# Mutating a nanobody against a mycobacterial TetR family regulator

Target, a TetR family transcriptional regulator from Mycobacterium (possibly one domain of it): MSNVLDAISTEHRPVIEQELENRNPALFDELRRTEKPTNEQSDAVIDLLSDALMKTFGPDWVPNDYGLKIERAIDAYLETWPIYR

Starting nanobody: EVQLVESGGGVVQPGGSLRLSCAASGFTLSDYSNYWYRQAAGIERELIASIMRRDYPHYVDSVKGRFTISRDNSENTMYLQMNSLRAEDTGLYYCAAMHSEDGTNDLTQYWGQGTLVTVSS

Predicted complex (target, then binder):
Amino acid sequence: MSNVLDAISTEHRPVIEQELENRNPALFDELRRTEKPTNEQSDAVIDLLSDALMKTFGPDWVPNDYGLKIERAIDAYLETWPIYR
Amino acid sequence: EVQLVESGGGVVQPGGSLRLSCAASGFTLSDYSNYWYRQAAGIERELIASIMRRDYPHYVDSVKGRFTISRDNSENTMYLQMNSLRAEDTGLYYCAAMHSEDGTNDLTQYWGQGTLVTVSS
């Protein structure tokens, strides 16, 4: 079974998995057992990544290199799993 | 010419509302992640809100539920709707647009000049 995370490009998947494991391992487990995320699951992923992104901003008001990886991963997730409301 | 220009700052009473605009020219704003920052006297500058290229907004806790970020792609303009304003929201508000392409170390960034918001009775 292809899970939610398998559909995300291999370049961007590792940072998403790392932040899920560190911040919400229960959600990580749910997504590995699911083919398509619910809107609620996707909201939780993007909120988690956005919080992590904001913590990477330094005194120069821009994300550090890790923050740029998170920003691109948010785009990759939403490209794969748009949130329609 | 490439520009970001903030507008809409002013003086407002506590509990009041204000809408800031961030108009872009020379580039397409929605090709970038967009951000609002603020800086008050005696406080470090802080990121307060973002809207991603896919229109997903995010907020820091201090403004969540009171501020709403949005983007109108037909006007190439981002907005910050600020409600239930407090004295501690006083400061200089900046907008920015940023993007880094996959496989590069380069960050493209554009910044506005700032617009002043004063919340006083």
């Amino acid at each position: 079974m292809s899970n939610v995370l398998d559909a995300i490009s291999t370049e961007h998947r590792p940072v998403i998995e790392q932040e899920l494991e560190n911040r919400n391992p229960a959600l990580f487990d749910e997504l590995r057992r699911t083919e398509k995320p619910t809107n609620e699951q996707s909201d939780a992923v993007i909120d988690l990544l956005s919080d992590a992104l904001m913590k990477t901003f330094g005194p120069d008001w821009v994300p550090n290199d890790y923050g740029l990886k998170i920003e691109r991963a948010i785009d990759a997730y939403l490209e794969t799993w748009p949130i329609y409301r | 010419e490439v520009q970001l220009v903030e507008s809409g700052g002013g003086v407002v009473q506590p509990g009041g509302s204000l809408r800031l605009s961030c108009a872009a020219s020379g580039f397409t704003l929605s090709d970038y992640s967009n951000y609002w920052y603020r800086q008050a006297a005696g406080i470090e500058r802080e990121l307060i809100a973002s809207i991603m290229r896919r229109d997903y907004p995010h907020y820091v806790d201090s403004v969540k539920g009171r501020f709403t970020i949005s983007r109108d792609n037909s006007e190439n303009t981002m907005y910050l709707q600020m409600n239930s304003l407090r004295a501690e929201d006083t400061g200089l508000y900046y907008c920015a647009a940023m993007h880094s392409e996959d496989g590069t170390n380069d960050l493209t960034q554009y910044w506005g000049q700032g617009t002043l918001v004063t919340v006083s009775s």

The site combined acidic helical residues, including target Asp47, Glu71, Asp75 and Glu79, with a hydrophobic loop carrying target Phe57, Trp61 and Val62. The nanobody's CDR2 lay along the helices, while framework, CDR1 and CDR3 residues covered the loop. Numbering is sequential along each chain, with no antibody scheme.

All structures and outcomes here were computed, not measured. Each variant was built on and compared with the working design, the best one up to that point.

## H58K

The predicted change in binding for H58K was a large decrease. In CDR2, His58 had rested against target Asp47, Ser50 and Met54 and hydrogen-bonded to Asp51. Lysine formed salt bridges with both aspartates, but binder Tyr56 lost its hydrogen bond to target Asp47. Charge pairing apparently could not replace the ring's fit.

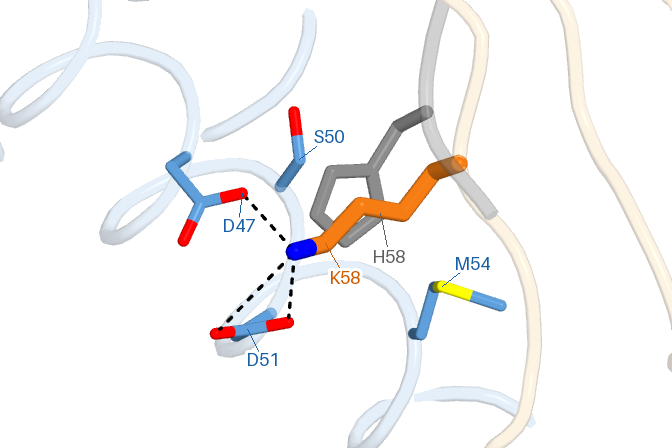
H58K, with the old side chain gray, the new one orange, and target Asp47, Ser50, Asp51 and Met54 blue. Here and below, any dashes link polar atoms that lie close in one sampled model; a bond that most other predictions lack is treated as absent in the text.

## Y56R

The modelled effect of Y56R on binding was strongly unfavorable. The CDR2 tyrosine had hydrogen-bonded to target Asp43 and Asp47 while touching Ile46 and Ile83. Arginine paired with those aspartates, but gave up target Ile83 and sat near target Arg85, so lost packing and repulsion probably outweighed the salt bridges.

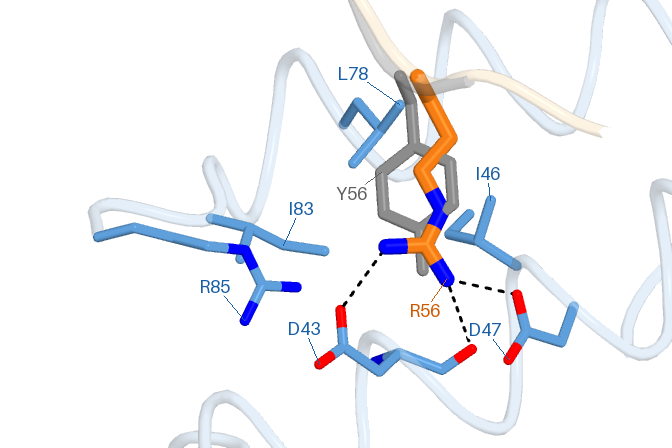
Y56R among target Asp43, Ile46, Asp47, Ile83 and Arg85.

## S33R

In the S33R variant, predicted recognition of the target was poorer. Ser33 in CDR1 had hydrogen-bonded to target Glu71, and arginine made a salt bridge there instead. Elsewhere, binder Asn105 gained a hydrogen bond to target Asp65, and binder Asp102 lost one to target His12. The position may favor a small side chain.

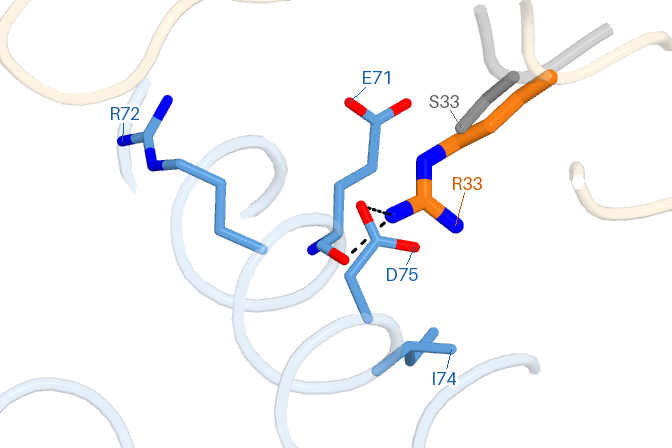
S33R beside target Glu71, Arg72, Ile74 and Asp75.

## Y35I

Y35I gave a far worse predicted binder. Tyr35 in CDR1 had leaned on target Phe57, an aromatic contact that a shorter, branched isoleucine may struggle to reproduce. The variant could not be placed reliably on the target, so its contacts are unknown.

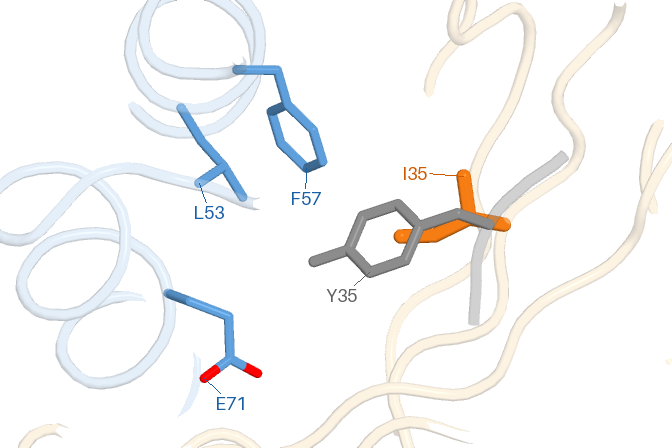
Y35I with target Leu53, Phe57 and Glu71.

## M98E

For M98E, computed binding fell sharply. Met98 in CDR3 had sat against target Val62. No trustworthy complex emerged with glutamate, but burying a charge against the hydrophobic loop of an acidic site would plausibly be costly.

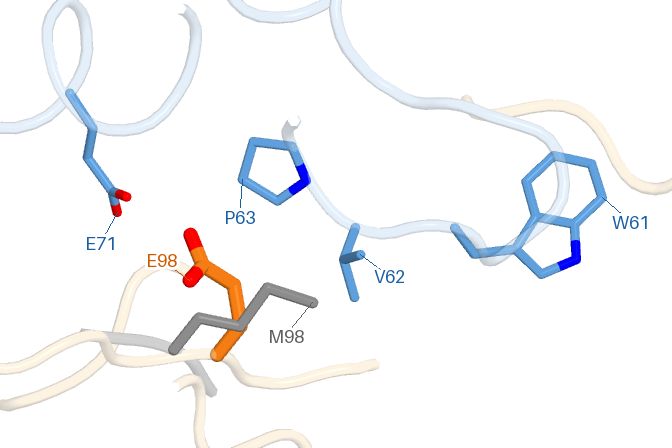
M98E near target Trp61, Val62, Pro63 and Glu71.

## H58T

H58T had an unfavorable effect on predicted binding. Threonine kept the contact with target Ser50 but lost those with Asp47, Asp51 and Met54. Together with the lysine result, this suggested that histidine's shape and reach both mattered.

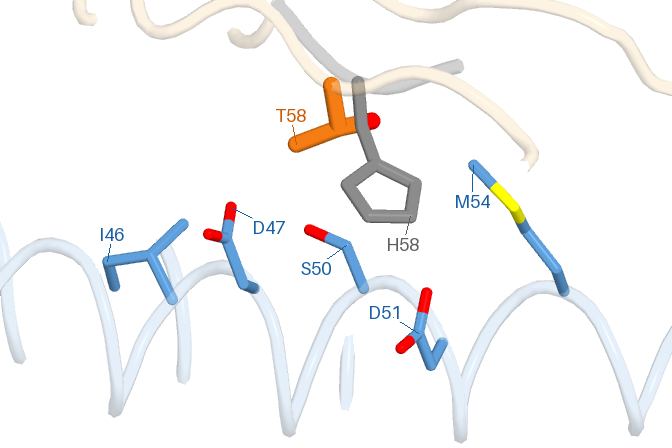
H58T with target Asp47, Ser50, Asp51 and Met54.

## S50Y

With S50Y, modelled recognition was poorer. The binder's Ser50, in CDR2, had only grazed target Met54. Tyrosine reached target Leu53 and Met54 and hydrogen-bonded to the target's own Ser50. However, hydrogen bonds from binder Tyr56 to target Asp47 and from binder Asp102 to target His12 disappeared, perhaps because the added bulk shifted the interface.

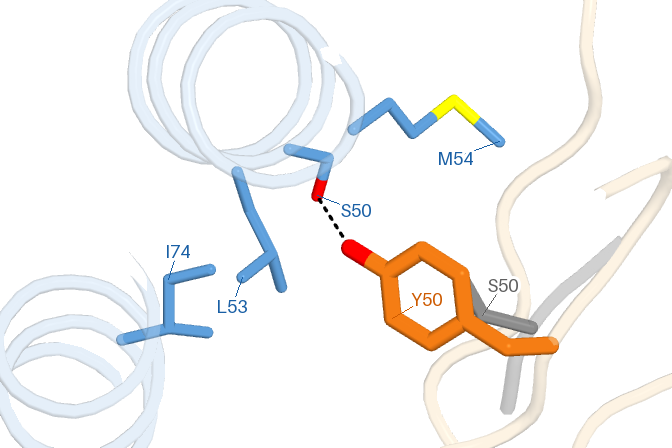
Binder S50Y facing target Ser50, Leu53, Met54 and Ile74.

## R54Y

R54Y made a worse binder in the prediction. Arg54 in CDR2 had lain against target Leu78 and formed a salt bridge with Glu79. Tyrosine touched both, plus target Asp75, but could not supply the charge, which was probably the main loss.

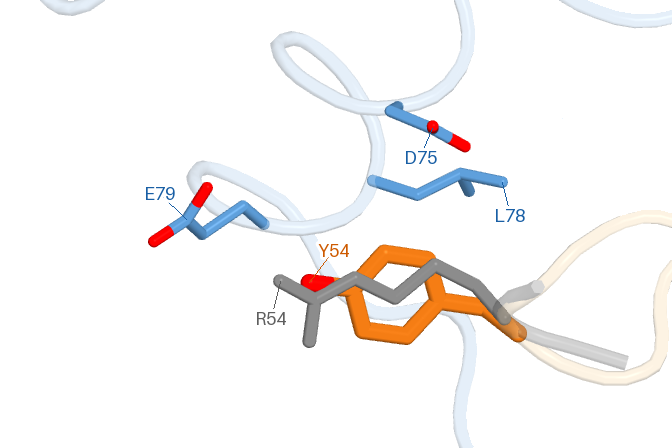
R54Y beside target Asp75, Leu78 and Glu79.

## D102G

Predicted binding increased with D102G, which joined the working design. Asp102 in CDR3 had formed a salt bridge with target Arg72 and a hydrogen bond with His12, but lay close to the like charge of target Glu11. Glycine bonded to target Arg72 through its backbone, binder Ser100 switched to doing the same, and binder Thr104 gained contact with target Asn64. Relief of repulsion and a more pliable loop may both have helped.

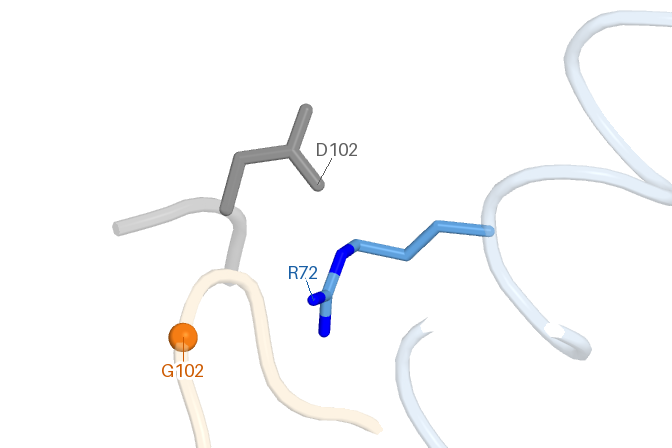
D102G at target Arg72, with the old binder laid onto the new pose.

## S33N

The computed effect of S33N on binding was strongly unfavorable. Asparagine kept serine's hydrogen bond and packing with target Glu71, so the local contacts did not explain the drop. Elsewhere, binder Arg53, Tyr56 and Ser100 lost polar links to target Glu71, Asp47 and Arg72, respectively. As with arginine, extra size may have unsettled other contacts.

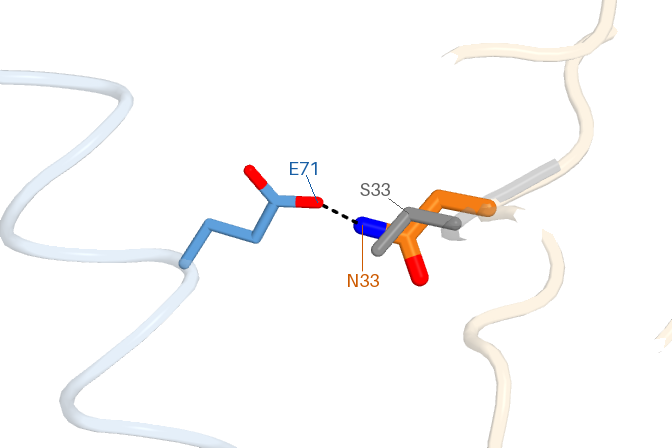
S33N next to target Glu71.

## R54K

In the R54K variant, predicted recognition was better, and the mutation was carried forward alongside D102G. Lysine preserved the salt bridge to target Glu79 and the packing against Leu78. Binder Tyr56 gained a hydrogen bond to the backbone of target Asp43, although binder Arg53 lost its salt bridge to target Glu71. The slimmer cation may have let CDR2 settle more comfortably.

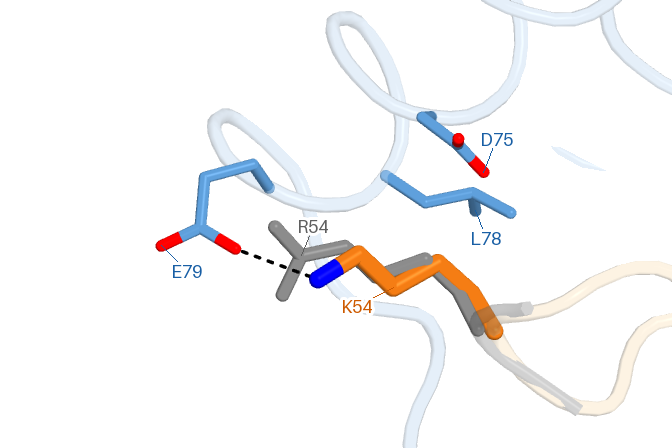
R54K with target Asp75, Leu78 and Glu79.

## G103R

G103R brought essentially no change in predicted binding and was not kept. Gly103 in CDR3 had scarcely reached target Asp65 and Leu68. Arginine rested on target Asp65 without a salt bridge, while binder Thr104 lost its packing there, which suggested a roughly even trade.

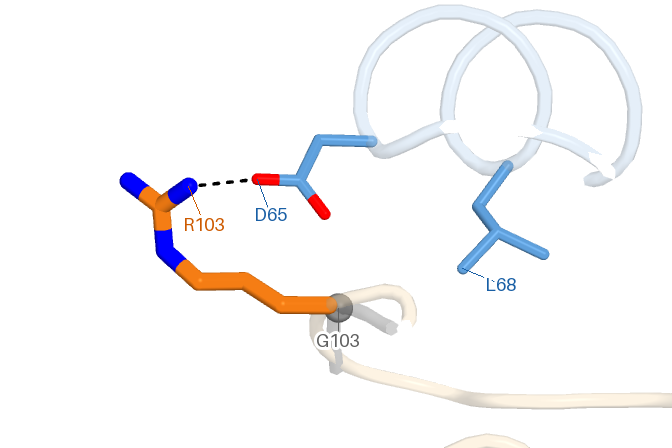
G103R near target Asp65 and Leu68.

## K54Y

The modelled change in binding for K54Y was a steep decrease. Tyrosine again lay across target Asp75, Leu78 and Glu79 at the expense of the salt bridge, and binder His99 lost its hydrogen bond to target Glu71. Tyrosine had now trailed both arginine and lysine, pointing to a need for positive charge here.

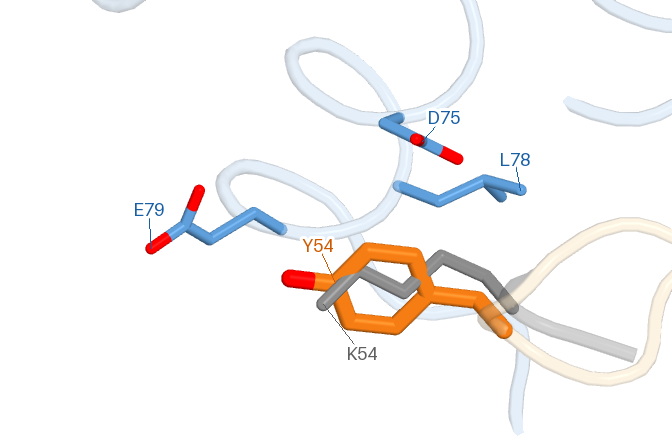
K54Y against target Asp75, Leu78 and Glu79.

## S100I

S100I was strongly unfavorable for predicted binding. Isoleucine kept this CDR3 position's contact with target Leu68 and packed against Arg72, but the backbone hydrogen bonds from binder positions 100 and 102 to that arginine vanished. A bulky, branched side chain probably disturbed the loop's shape.

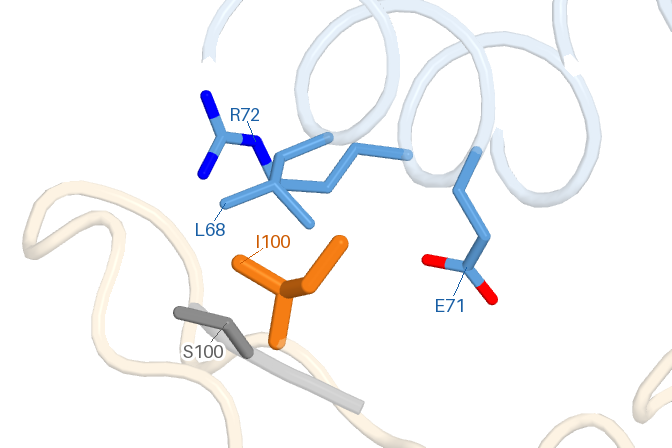
S100I with target Leu68, Glu71 and Arg72.

## M98I

With M98I, computed recognition stayed about the same, and the working design retained methionine. Isoleucine packed against target Val62 just as methionine had, with mixed gains and losses elsewhere. Set beside glutamate, this suggested that hydrophobicity mattered more than exact shape.

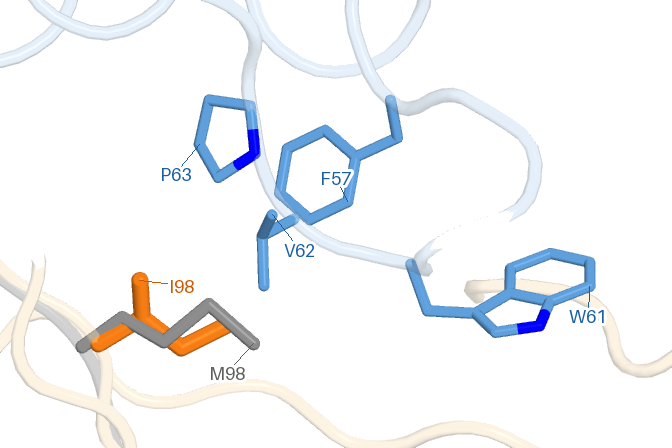
M98I beside target Phe57, Trp61, Val62 and Pro63.

## H58K on the D102G/R54K background

H58K again produced a far worse predicted binder. Lysine bridged to target Asp47 and Asp51, where histidine had packed. This time binder His99 lost its hydrogen bond to target Glu71, and the CDR3 backbone let go of target Arg72. The surrounding losses differed between backgrounds, making removal of the ring the likeliest common cause.

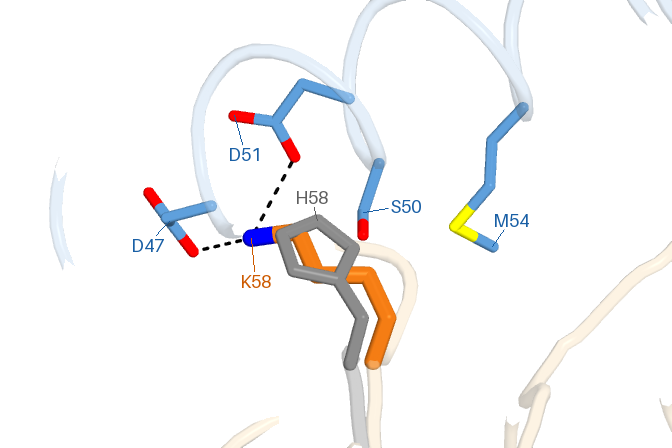
H58K among target Asp47, Ser50, Asp51 and Met54.

## G102Y

Predicted binding decreased greatly with G102Y. Tyrosine reached target Glu11 and His12, hydrogen-bonding to the former, but binder positions 100 and 102 lost their backbone bonds to target Arg72. Since uncharged tyrosine also trailed glycine, charge removal alone probably did not explain glycine's advantage over aspartate.

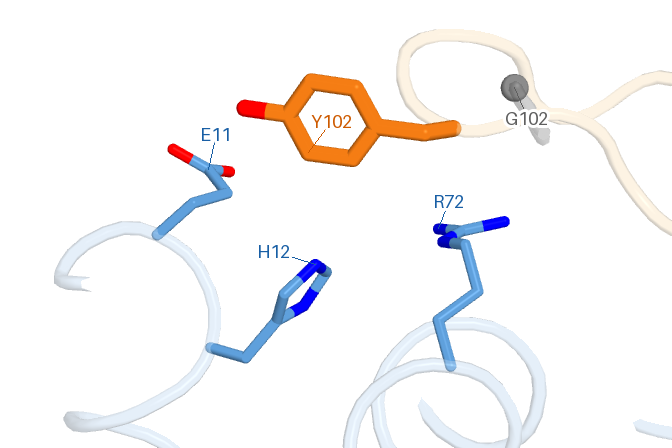
G102Y with target Glu11, His12 and Arg72, the old binder laid onto the new pose.

## D102G/R54K and what this target wants

The best design was D102G/R54K, predicted to bind far better than the start.

Final nanobody: EVQLVESGGGVVQPGGSLRLSCAASGFTLSDYSNYWYRQAAGIERELIASIMRKDYPHYVDSVKGRFTISRDNSENTMYLQMNSLRAEDTGLYYCAAMHSEGGTNDLTQYWGQGTLVTVSS

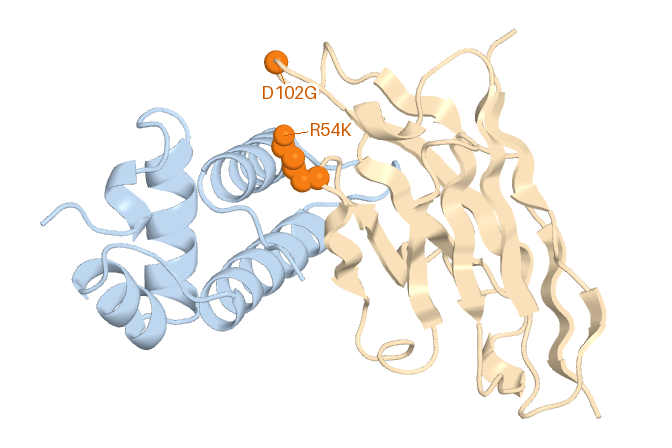
The final complex, with the target pale blue, the binder pale orange and the D102G/R54K positions as orange spheres.

At the target's Phe57, Trp61 and Val62 loop, the predictions favor a largely hydrophobic cover: binder Tyr35, a nonpolar residue at 98, and presumably the untested binder Tyr37, Leu47, Leu107 and Trp111. Along the acidic helices, they favor binder Tyr56 and His58, whose rings combine packing with polarity, and a small Ser33 opposite target Glu71. Binder position 54 did best with a cation, preferably lysine, facing target Glu79. In CDR3, they favor Ser100 and Gly102, which present their backbone to target Arg72.

The predictions argue against charge at binder position 98, bulk at 33, 50, 100 or 102, and adding cations simply because the site is acidic. New salt bridges from binder positions 33, 56 and 58 all came with weaker predicted binding.